Mutating a helical minibinder against a CENP-V/GFA domain protein

The starting design was a 73-residue minibinder that laid its first and third helices against strands and loops of its target, a CENP-V/GFA domain-containing protein from Gammaproteobacteria.

Target sequence: MRNIKGSCICGSAKYEVTGSVKKVVNCHCTLCRKMNGSAFSTYAIVLNTDFKLLNGYLTSHQVSLNASKHFCGSCGTPIFNTNPKLEGLVILHFGSLDSALELTPDINIYCDSKLNWVHNVADFLSLPQGVPSN

Starting binder: QSRAELEAKLRDLRRRHTQAFKRYANLALNPAAAKGTGEEPTPEEKAQLFNKYVAEMNALEEQMDEVRALLAQ

Computed backbone of the complex, before any changes:
């Protein structure tokens, strides 16, 4: 899986990945839950040497000693995280990918803080589109 | 090879790929434990190990791609 592309919702931030995704990870930690506004976060991990930001300005926030989160400066779309101890890796938000969407998670981490109902997500009522009226 | 055998092979390849990724991540996060003595590997030793683990992951990915192509027939 080569030449993977991603972008923010407004289109100003764009990136490419010239190599493969090394892992897809679900993170259930409380920091990511709060910072991303989601029950859990899915990341596609790539080698830093394969990643290139093509366009756009990113705003960053250091959210802990070992975690910085990077967002589109124009629209706020989360793009990737970095960890200074993991300099060889870029931790992409899976939701920012435009391709390679068939990839599936390999690992769940920080499951001690995983919301119990995440296990049952497929059991909830599924609608193909939004909630219909009447 | 049967579809069931190919699926089992793919699961094994994915497990081994995850183990290689864990070795990469553990080396980055806890380099002293890689030697078992509390002594950190040199920058050159770390670079060689990182390259080794990347090569292991890449080789497993090629095998997984081959199995996926067979499963898609």
């Amino acid at each position: 899986m080569r030449n993977i592309k991603g972008s923010c919702i407004c289109g100003s931030a764009k990136y490419e990945v010239t190599g493969s995704v090394k892992k897809v990870v679900n993170c259930h930690c409380t920091l990511c839950r709060k910072m991303n506004g989601s029950a859990f976060s899915t990341y596609a991990i790539v080698l830093n040497t394969d990643f290139k930001l093509l366009n756009g300005y990113l705003t960053s926030h250091q959210v802990s000693l070992n975690a910085s989160k990077h967002f589109c400066g124009s629209c706020g779309t989360p793009i990737f995280n970095t960890n200074p101890k993991l300099e060889g890796l870029v931790i992409l938000h899976f939701g920012s990918l435009d391709s390679a969407l068939e990839l599936t998670p390999d690992i769940n981490i920080y499951c001690d803080s995983k919301l119990n109902w995440v296990h049952n997500v497929a059991d909830f009522l599924s609608l193909p589109q939004g909630v219909p009226s009447n | 090879q049967s579809r069931a055998e190919l699926e089992a092979k793919l699961r094994d390849l994915r497990r081994r790929h995850t183990q290689a990724f864990k070795r990469y991540a553990n080396l980055a996060l806890n380099p002293a434990a890689a030697k078992g003595t509390g002594e950190e590997p040199t920058p050159e030793e770390k670079a060689q190990l990182f390259n080794k683990y990347v090569a292991e992951m890449n080789a497993l990915e090629e095998q997984m791609d081959e199995v996926r192509a067979l499963l898609a027939q």

On the binder's first helix, Arg14 formed a salt bridge with target Asp106, while His17 and Thr18 hydrogen-bonded to target Lys23. Phe21 lay against the target's Lys23 and Ile45, Tyr24 against its Leu89, and Leu29 against its Lys85 and Leu86. On the third helix, Val54 met target Leu47, Asn58 and Glu61 engaged target Lys22, and Glu61 also reached target Ser20.

All structures and changes in binding described here were computed, and none was checked by experiment. Each trial was compared with the best design so far, called the reference.

Trial 1 combined Y24W and E61Q, and the modelled interaction became far weaker. The binder could no longer be placed reliably, so its new contacts were unknown. Tryptophan may have been too bulky beside target Leu89, and neutral glutamine cannot form a salt bridge with target Lys22, but either mutation could have been responsible.

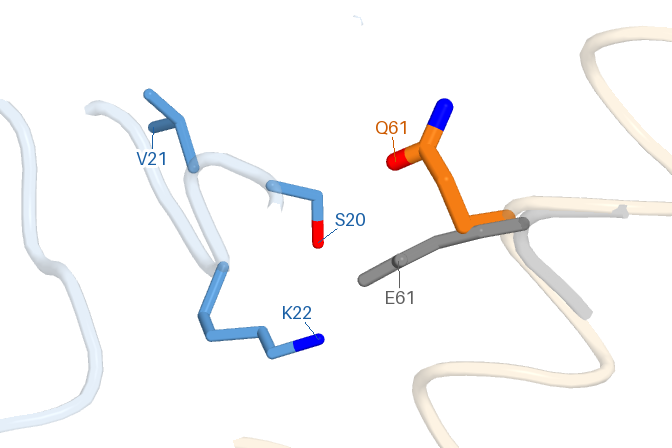
E61Q, laid onto the earlier design's pose, by target Ser20, Val21 and Lys22, with the old side chain gray, the new one orange and target residues blue. In every panel, a dashed line is a polar contact in that particular model; the description keeps to bonds found in a majority of the models.

Trial 2 introduced H17T and L49V, which strengthened the modelled interaction. Binder Thr17 kept the hydrogen bond to target Lys23 but gave up histidine's packing against target Lys22, and position 49 had no lasting contact either way. Elsewhere, binder Arg14 gained a hydrogen bond to the backbone of target Thr104, binder Phe50 settled against target Leu47 and Gly88, and binder Asn58 lost its hydrogen bond. The smaller threonine may have let the helices seat better, though its effect was not isolated. Both mutations entered the reference.

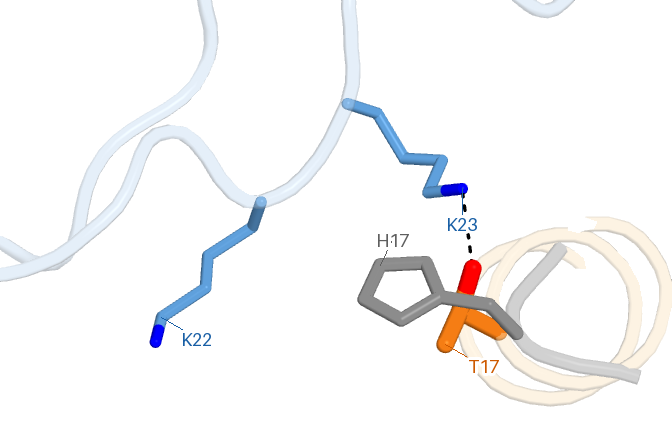
H17T beside target Lys22 and Lys23.

In trial 3, Y24Q made the modelled interaction much weaker. The tyrosine had rested on target Leu89, and with glutamine no dependable pose emerged. Together with the tryptophan result, this suggested that the size and shape of tyrosine mattered, whether for touching the target or for supporting the binder's own fold.

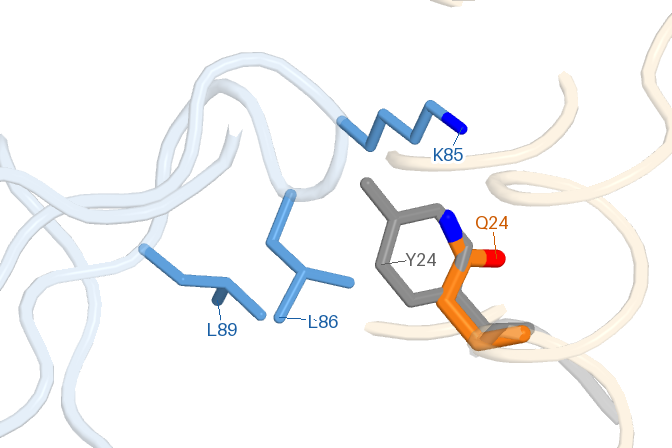
Y24Q with target Lys85, Leu86 and Leu89.

Trial 4 tested K22L, and the modelled interaction grew stronger. The binder's lysine had made no persistent contact, whereas leucine nestled against target Ile107. A nonpolar side chain probably suited this spot because it could shield the isoleucine from water without bringing a charge along. The mutation was carried forward.

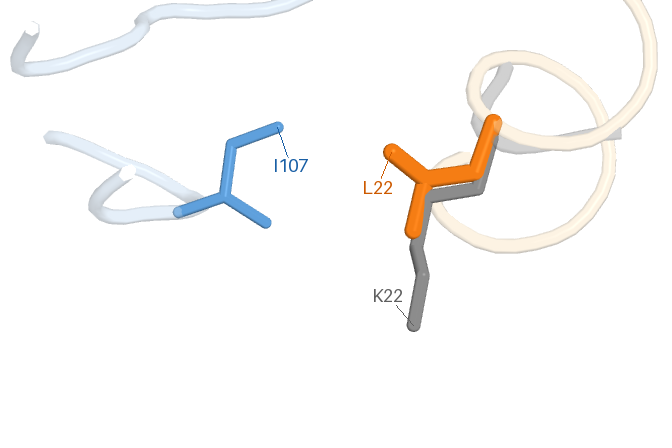
K22L next to target Ile107.

With G36P in trial 5, the modelled interaction stayed about the same. Neither residue at this binder loop position held a contact with the target. Binder Phe50 picked up target Leu89, while binder Leu29 lost a backbone hydrogen bond to target Lys85. Proline restricts a backbone, but that brought no evident benefit, and glycine stayed.

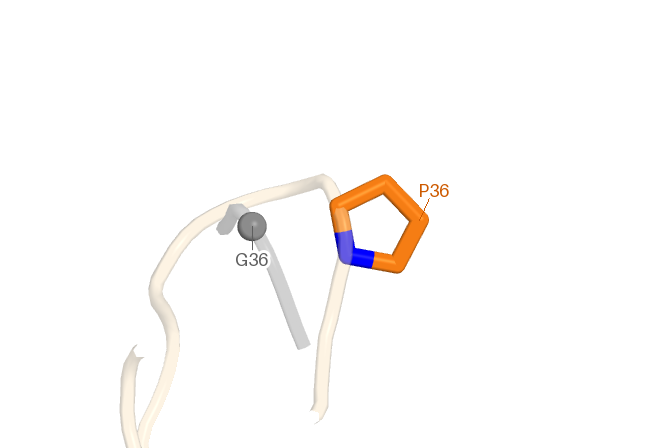
G36P, with no target residue close enough to draw.

Trial 6 paired K9R with A20V and left the modelled interaction essentially unchanged. Neither position engaged the target before or after, although binder Met57 lost its contact with target Lys22. The pair was not kept.

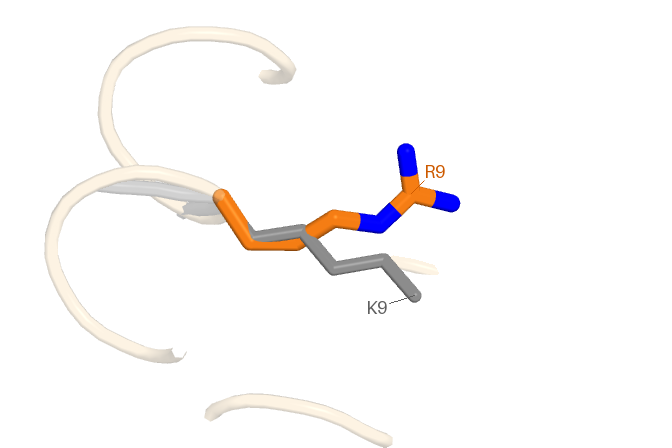
K9R, with no target residue near enough to show.

K35M, in trial 7, made little difference to the modelled interaction. On the binder's second helix, neither lysine nor methionine made steady contact, so the new nonpolar side chain presumably had nothing on the target to cover. The reference stood.

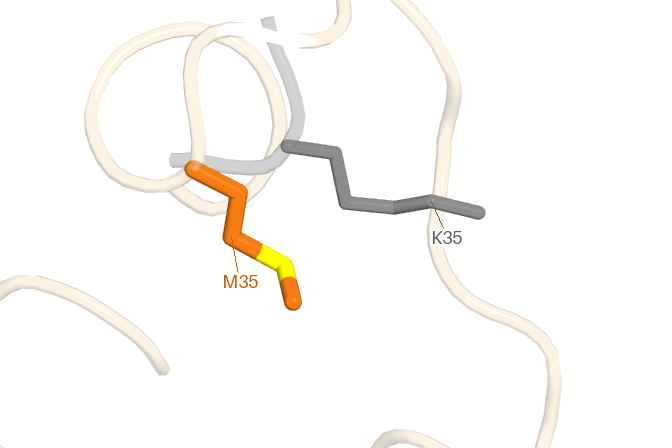
K35M, with no target residue within drawing range.

Trial 8 brought F21W and A28G, and the modelled interaction weakened sharply. In the reference, binder Phe21 lay against target Lys23, Ile45 and Ile107, but the larger tryptophan missed Ile107. Position 28 only grazed target Lys85 and Leu86 in either form, and binder Leu29 lost its backbone hydrogen bond to Lys85. A poorly fitting ring was one possible cause, and glycine's tendency to loosen a helix was another.

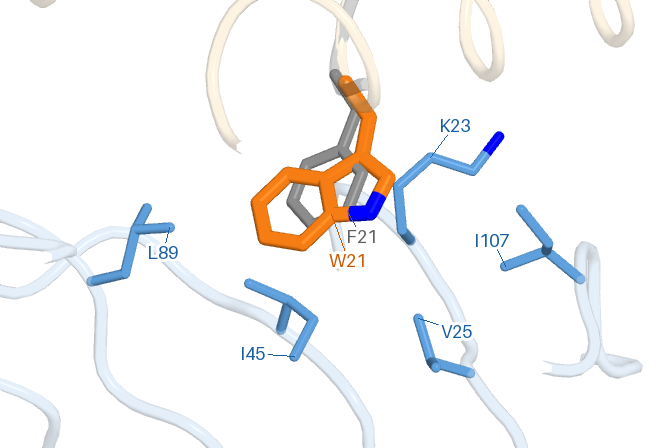
F21W among target Lys23, Val25, Ile45, Leu89 and Ile107.

Trial 9 made L27I and Y53F, giving a stronger modelled interaction. Binder position 27 remained out of steady contact. Binder Tyr53 had brushed target Lys22, while phenylalanine brushed target Leu89 instead, and close packing against Leu89 passed from binder Tyr24 to Phe50. Removing the hydroxyl may have helped the rings settle around this nonpolar patch, but the credit could not be divided. Both mutations joined the reference.

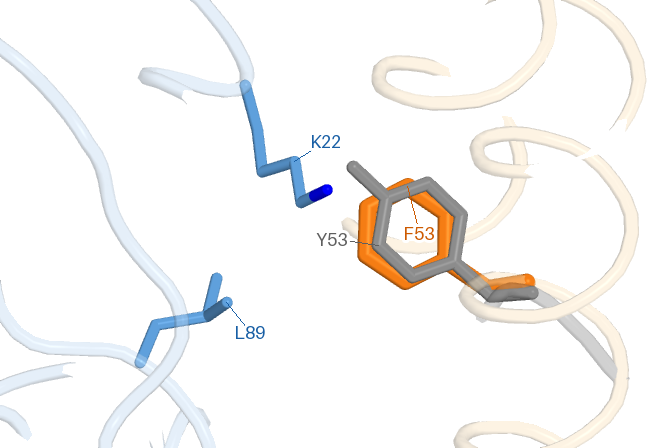
Y53F with target Lys22 and Leu89.

In trial 10, R14K and L29E weakened the modelled interaction. Despite lying near the positive charge of target Lys23, binder Arg14 had bridged to target Asp106 and hydrogen-bonded to Thr104 and the backbones of Thr104 and Pro105. Lysine merely skimmed Lys23, suggesting that charge alone could not replace arginine's broad, hydrogen-bonding tip. Binder Glu29 made a backbone hydrogen bond to target Lys85 but lacked leucine's packing against Lys85 and Leu86. Binder Asn58 regained its hydrogen bond, and Phe50 slipped off target Leu47. Either mutation could have contributed.

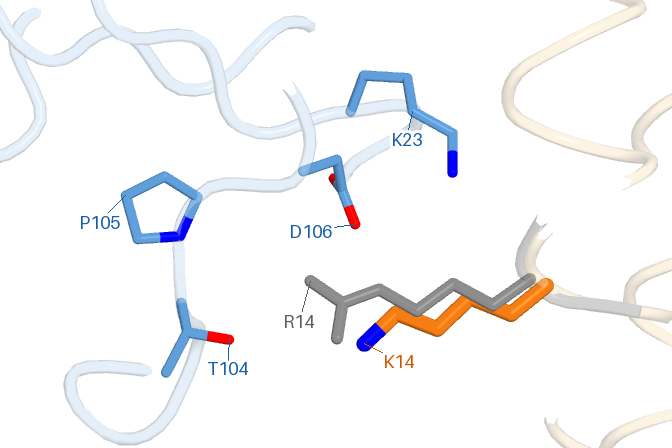
R14K with target Lys23, Thr104, Pro105 and Asp106.

Trial 11 tried L22S, and the modelled interaction got weaker. Serine hardly reached target Ile107, which the binder's leucine had covered. Binder Arg14 was no longer close to target Lys23, but any relief from repulsion did not compensate. Since leucine had outperformed both a long charged residue and a short polar one, nonpolar bulk seemed to be what counted here.

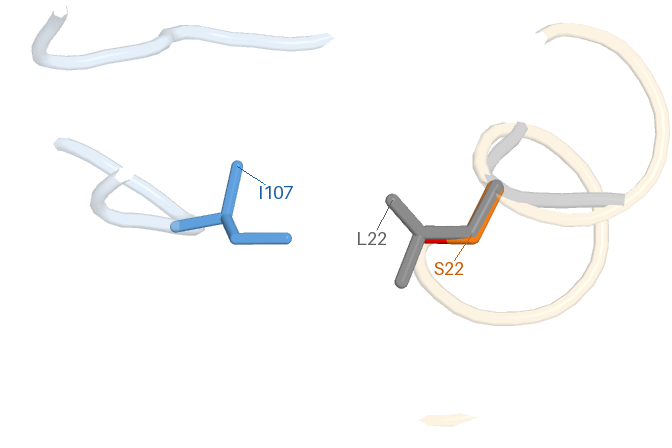
L22S next to target Ile107.

F21L and F53L together, in trial 12, produced a far weaker modelled interaction. Binder Leu21 kept target Lys23 but lost Ile45 and Ile107, and binder Leu53 lacked even phenylalanine's light touch on target Leu89. New contacts from binder Arg14 and Thr18 to target Lys23 did not offset this. Leucine was probably too small to stand in for one or both rings.

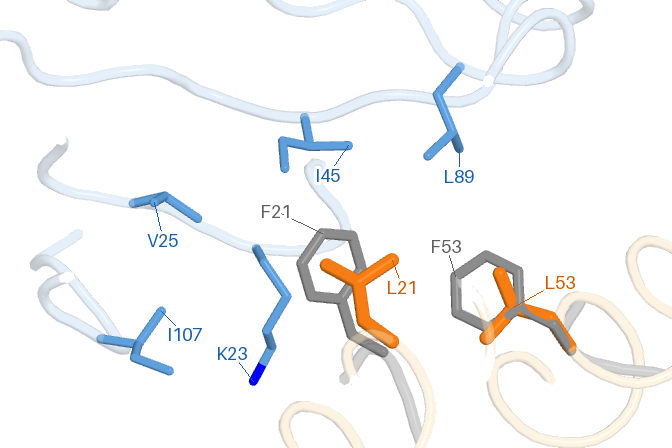
F21L and F53L with target Lys23, Val25, Ile45, Leu89 and Ile107.

Trial 13 joined F21I to M57E, and the modelled interaction became much weaker. Binder Ile21 held target Lys23 and Ile45 but, like tryptophan and leucine, missed Ile107. Binder Met57 had lain against target Lys22, whereas glutamate scarcely met it and formed no salt bridge despite its opposite charge. Binder Tyr24 returned to target Leu89. Lost packing at either mutated position could explain the drop.

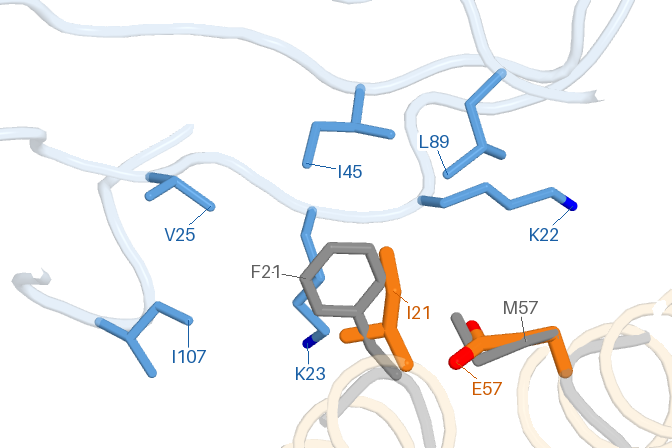
F21I and M57E with target Lys22, Lys23, Val25, Ile45, Leu89 and Ile107.

For trial 14, T17Q and F50H greatly weakened the modelled interaction. Binder Gln17 only grazed target Lys22 and Lys23, losing threonine's hydrogen bond. Binder Phe50 had spanned target Leu47, Gly88 and Leu89, but the smaller, more polar histidine retained only Gly88. Binder Tyr24 again met Leu89, and Arg14 lost hydrogen bonds to target Thr104 and Pro105. Polar and nonpolar contacts had both suffered, so neither mutation could be singled out.

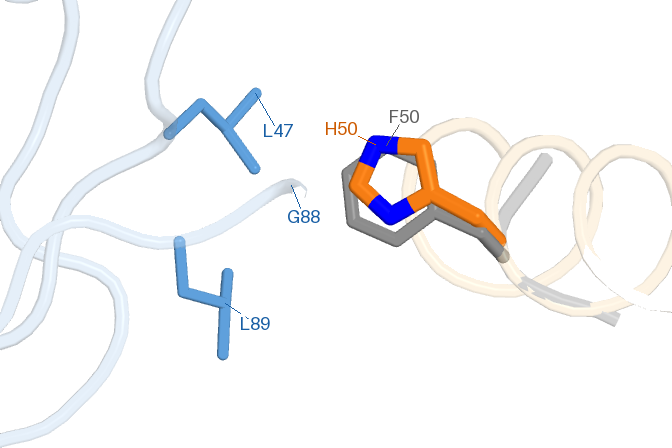
F50H by target Leu47, Gly88 and Leu89.

Trial 15 changed only F50V, and the modelled interaction was far weaker. Valine made no lasting contact with the target patch that phenylalanine had covered, even though binder Tyr24 took up Leu89. This isolated position 50 and suggested that being nonpolar was not enough without the reach of the ring.

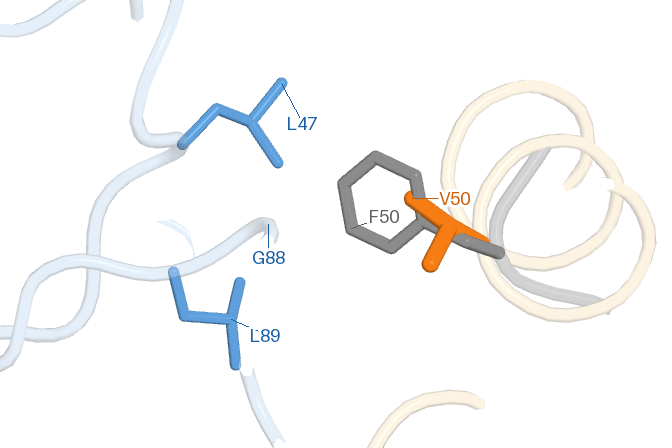
F50V by target Leu47, Gly88 and Leu89.

Trial 16 combined T17H with F50L, and the modelled interaction weakened. Binder His17 hydrogen-bonded to target Lys23 as threonine had, and also leaned on Lys22 and Lys23. Binder Leu50, like valine, lost the patch around target Leu47. Binder Tyr24 and Asn58 recovered their original contacts, while Arg14 moved away from target Lys23 and lost its bond to Pro105. The drop was smaller than with F50V, perhaps owing to histidine's added contacts or leucine's greater size.

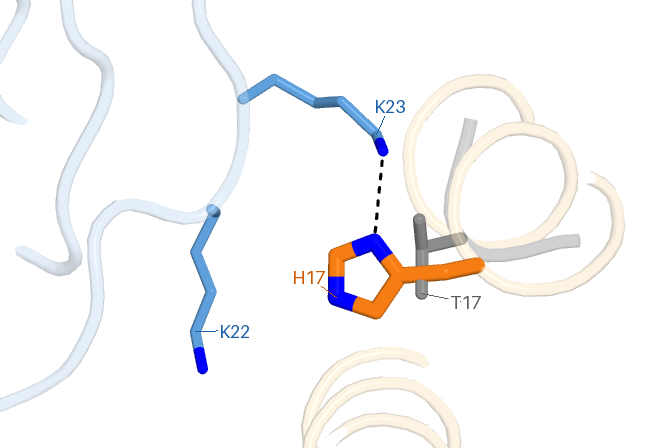
T17H beside target Lys22 and Lys23.

The best design overall came from trial 9. It carried H17T, K22L, L27I, L49V and Y53F, and its modelled interaction was far stronger than the starting design's, with a confidently predicted interface.

Final binder: QSRAELEAKLRDLRRRTTQAFLRYANIALNPAAAKGTGEEPTPEEKAQVFNKFVAEMNALEEQMDEVRALLAQ

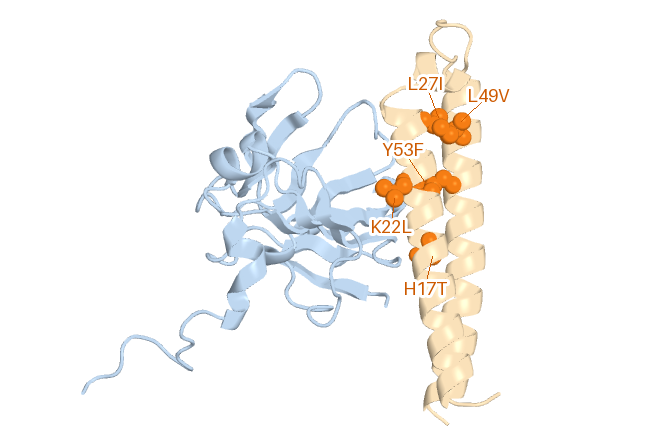
The whole final complex, with the target pale blue, the binder pale orange and side chains that differ from the start as orange spheres.

Against this target, the predictions favored nonpolar side chains sized to fit. Binder Phe50 covered target Leu47, Gly88 and Leu89, and binder Leu22 covered target Ile107, both supported by single mutations. Binder Phe21 spanned target Lys23, Ile45 and Ile107, and every replacement lost Ile107, though each came with a second mutation. Binder Leu29, Val54 and Met57 completed the packing. Around it, the favored polar contacts ran from binder Arg14 to the target's Thr104–Asp106 loop, from Thr17 and Thr18 to target Lys23, and from Glu61 to target Ser20 and Lys22.

The predictions argued against shrinking Phe50, putting lysine or serine at binder position 22, or replacing Tyr24, at least in the early designs where that was tried. More tentatively, they disfavored swapping Phe21 or Arg14, or placing glutamate at binder positions 29 or 57. Mutations at binder positions 9, 20, 35 and 36, which made no steady contact, offered no predicted gain.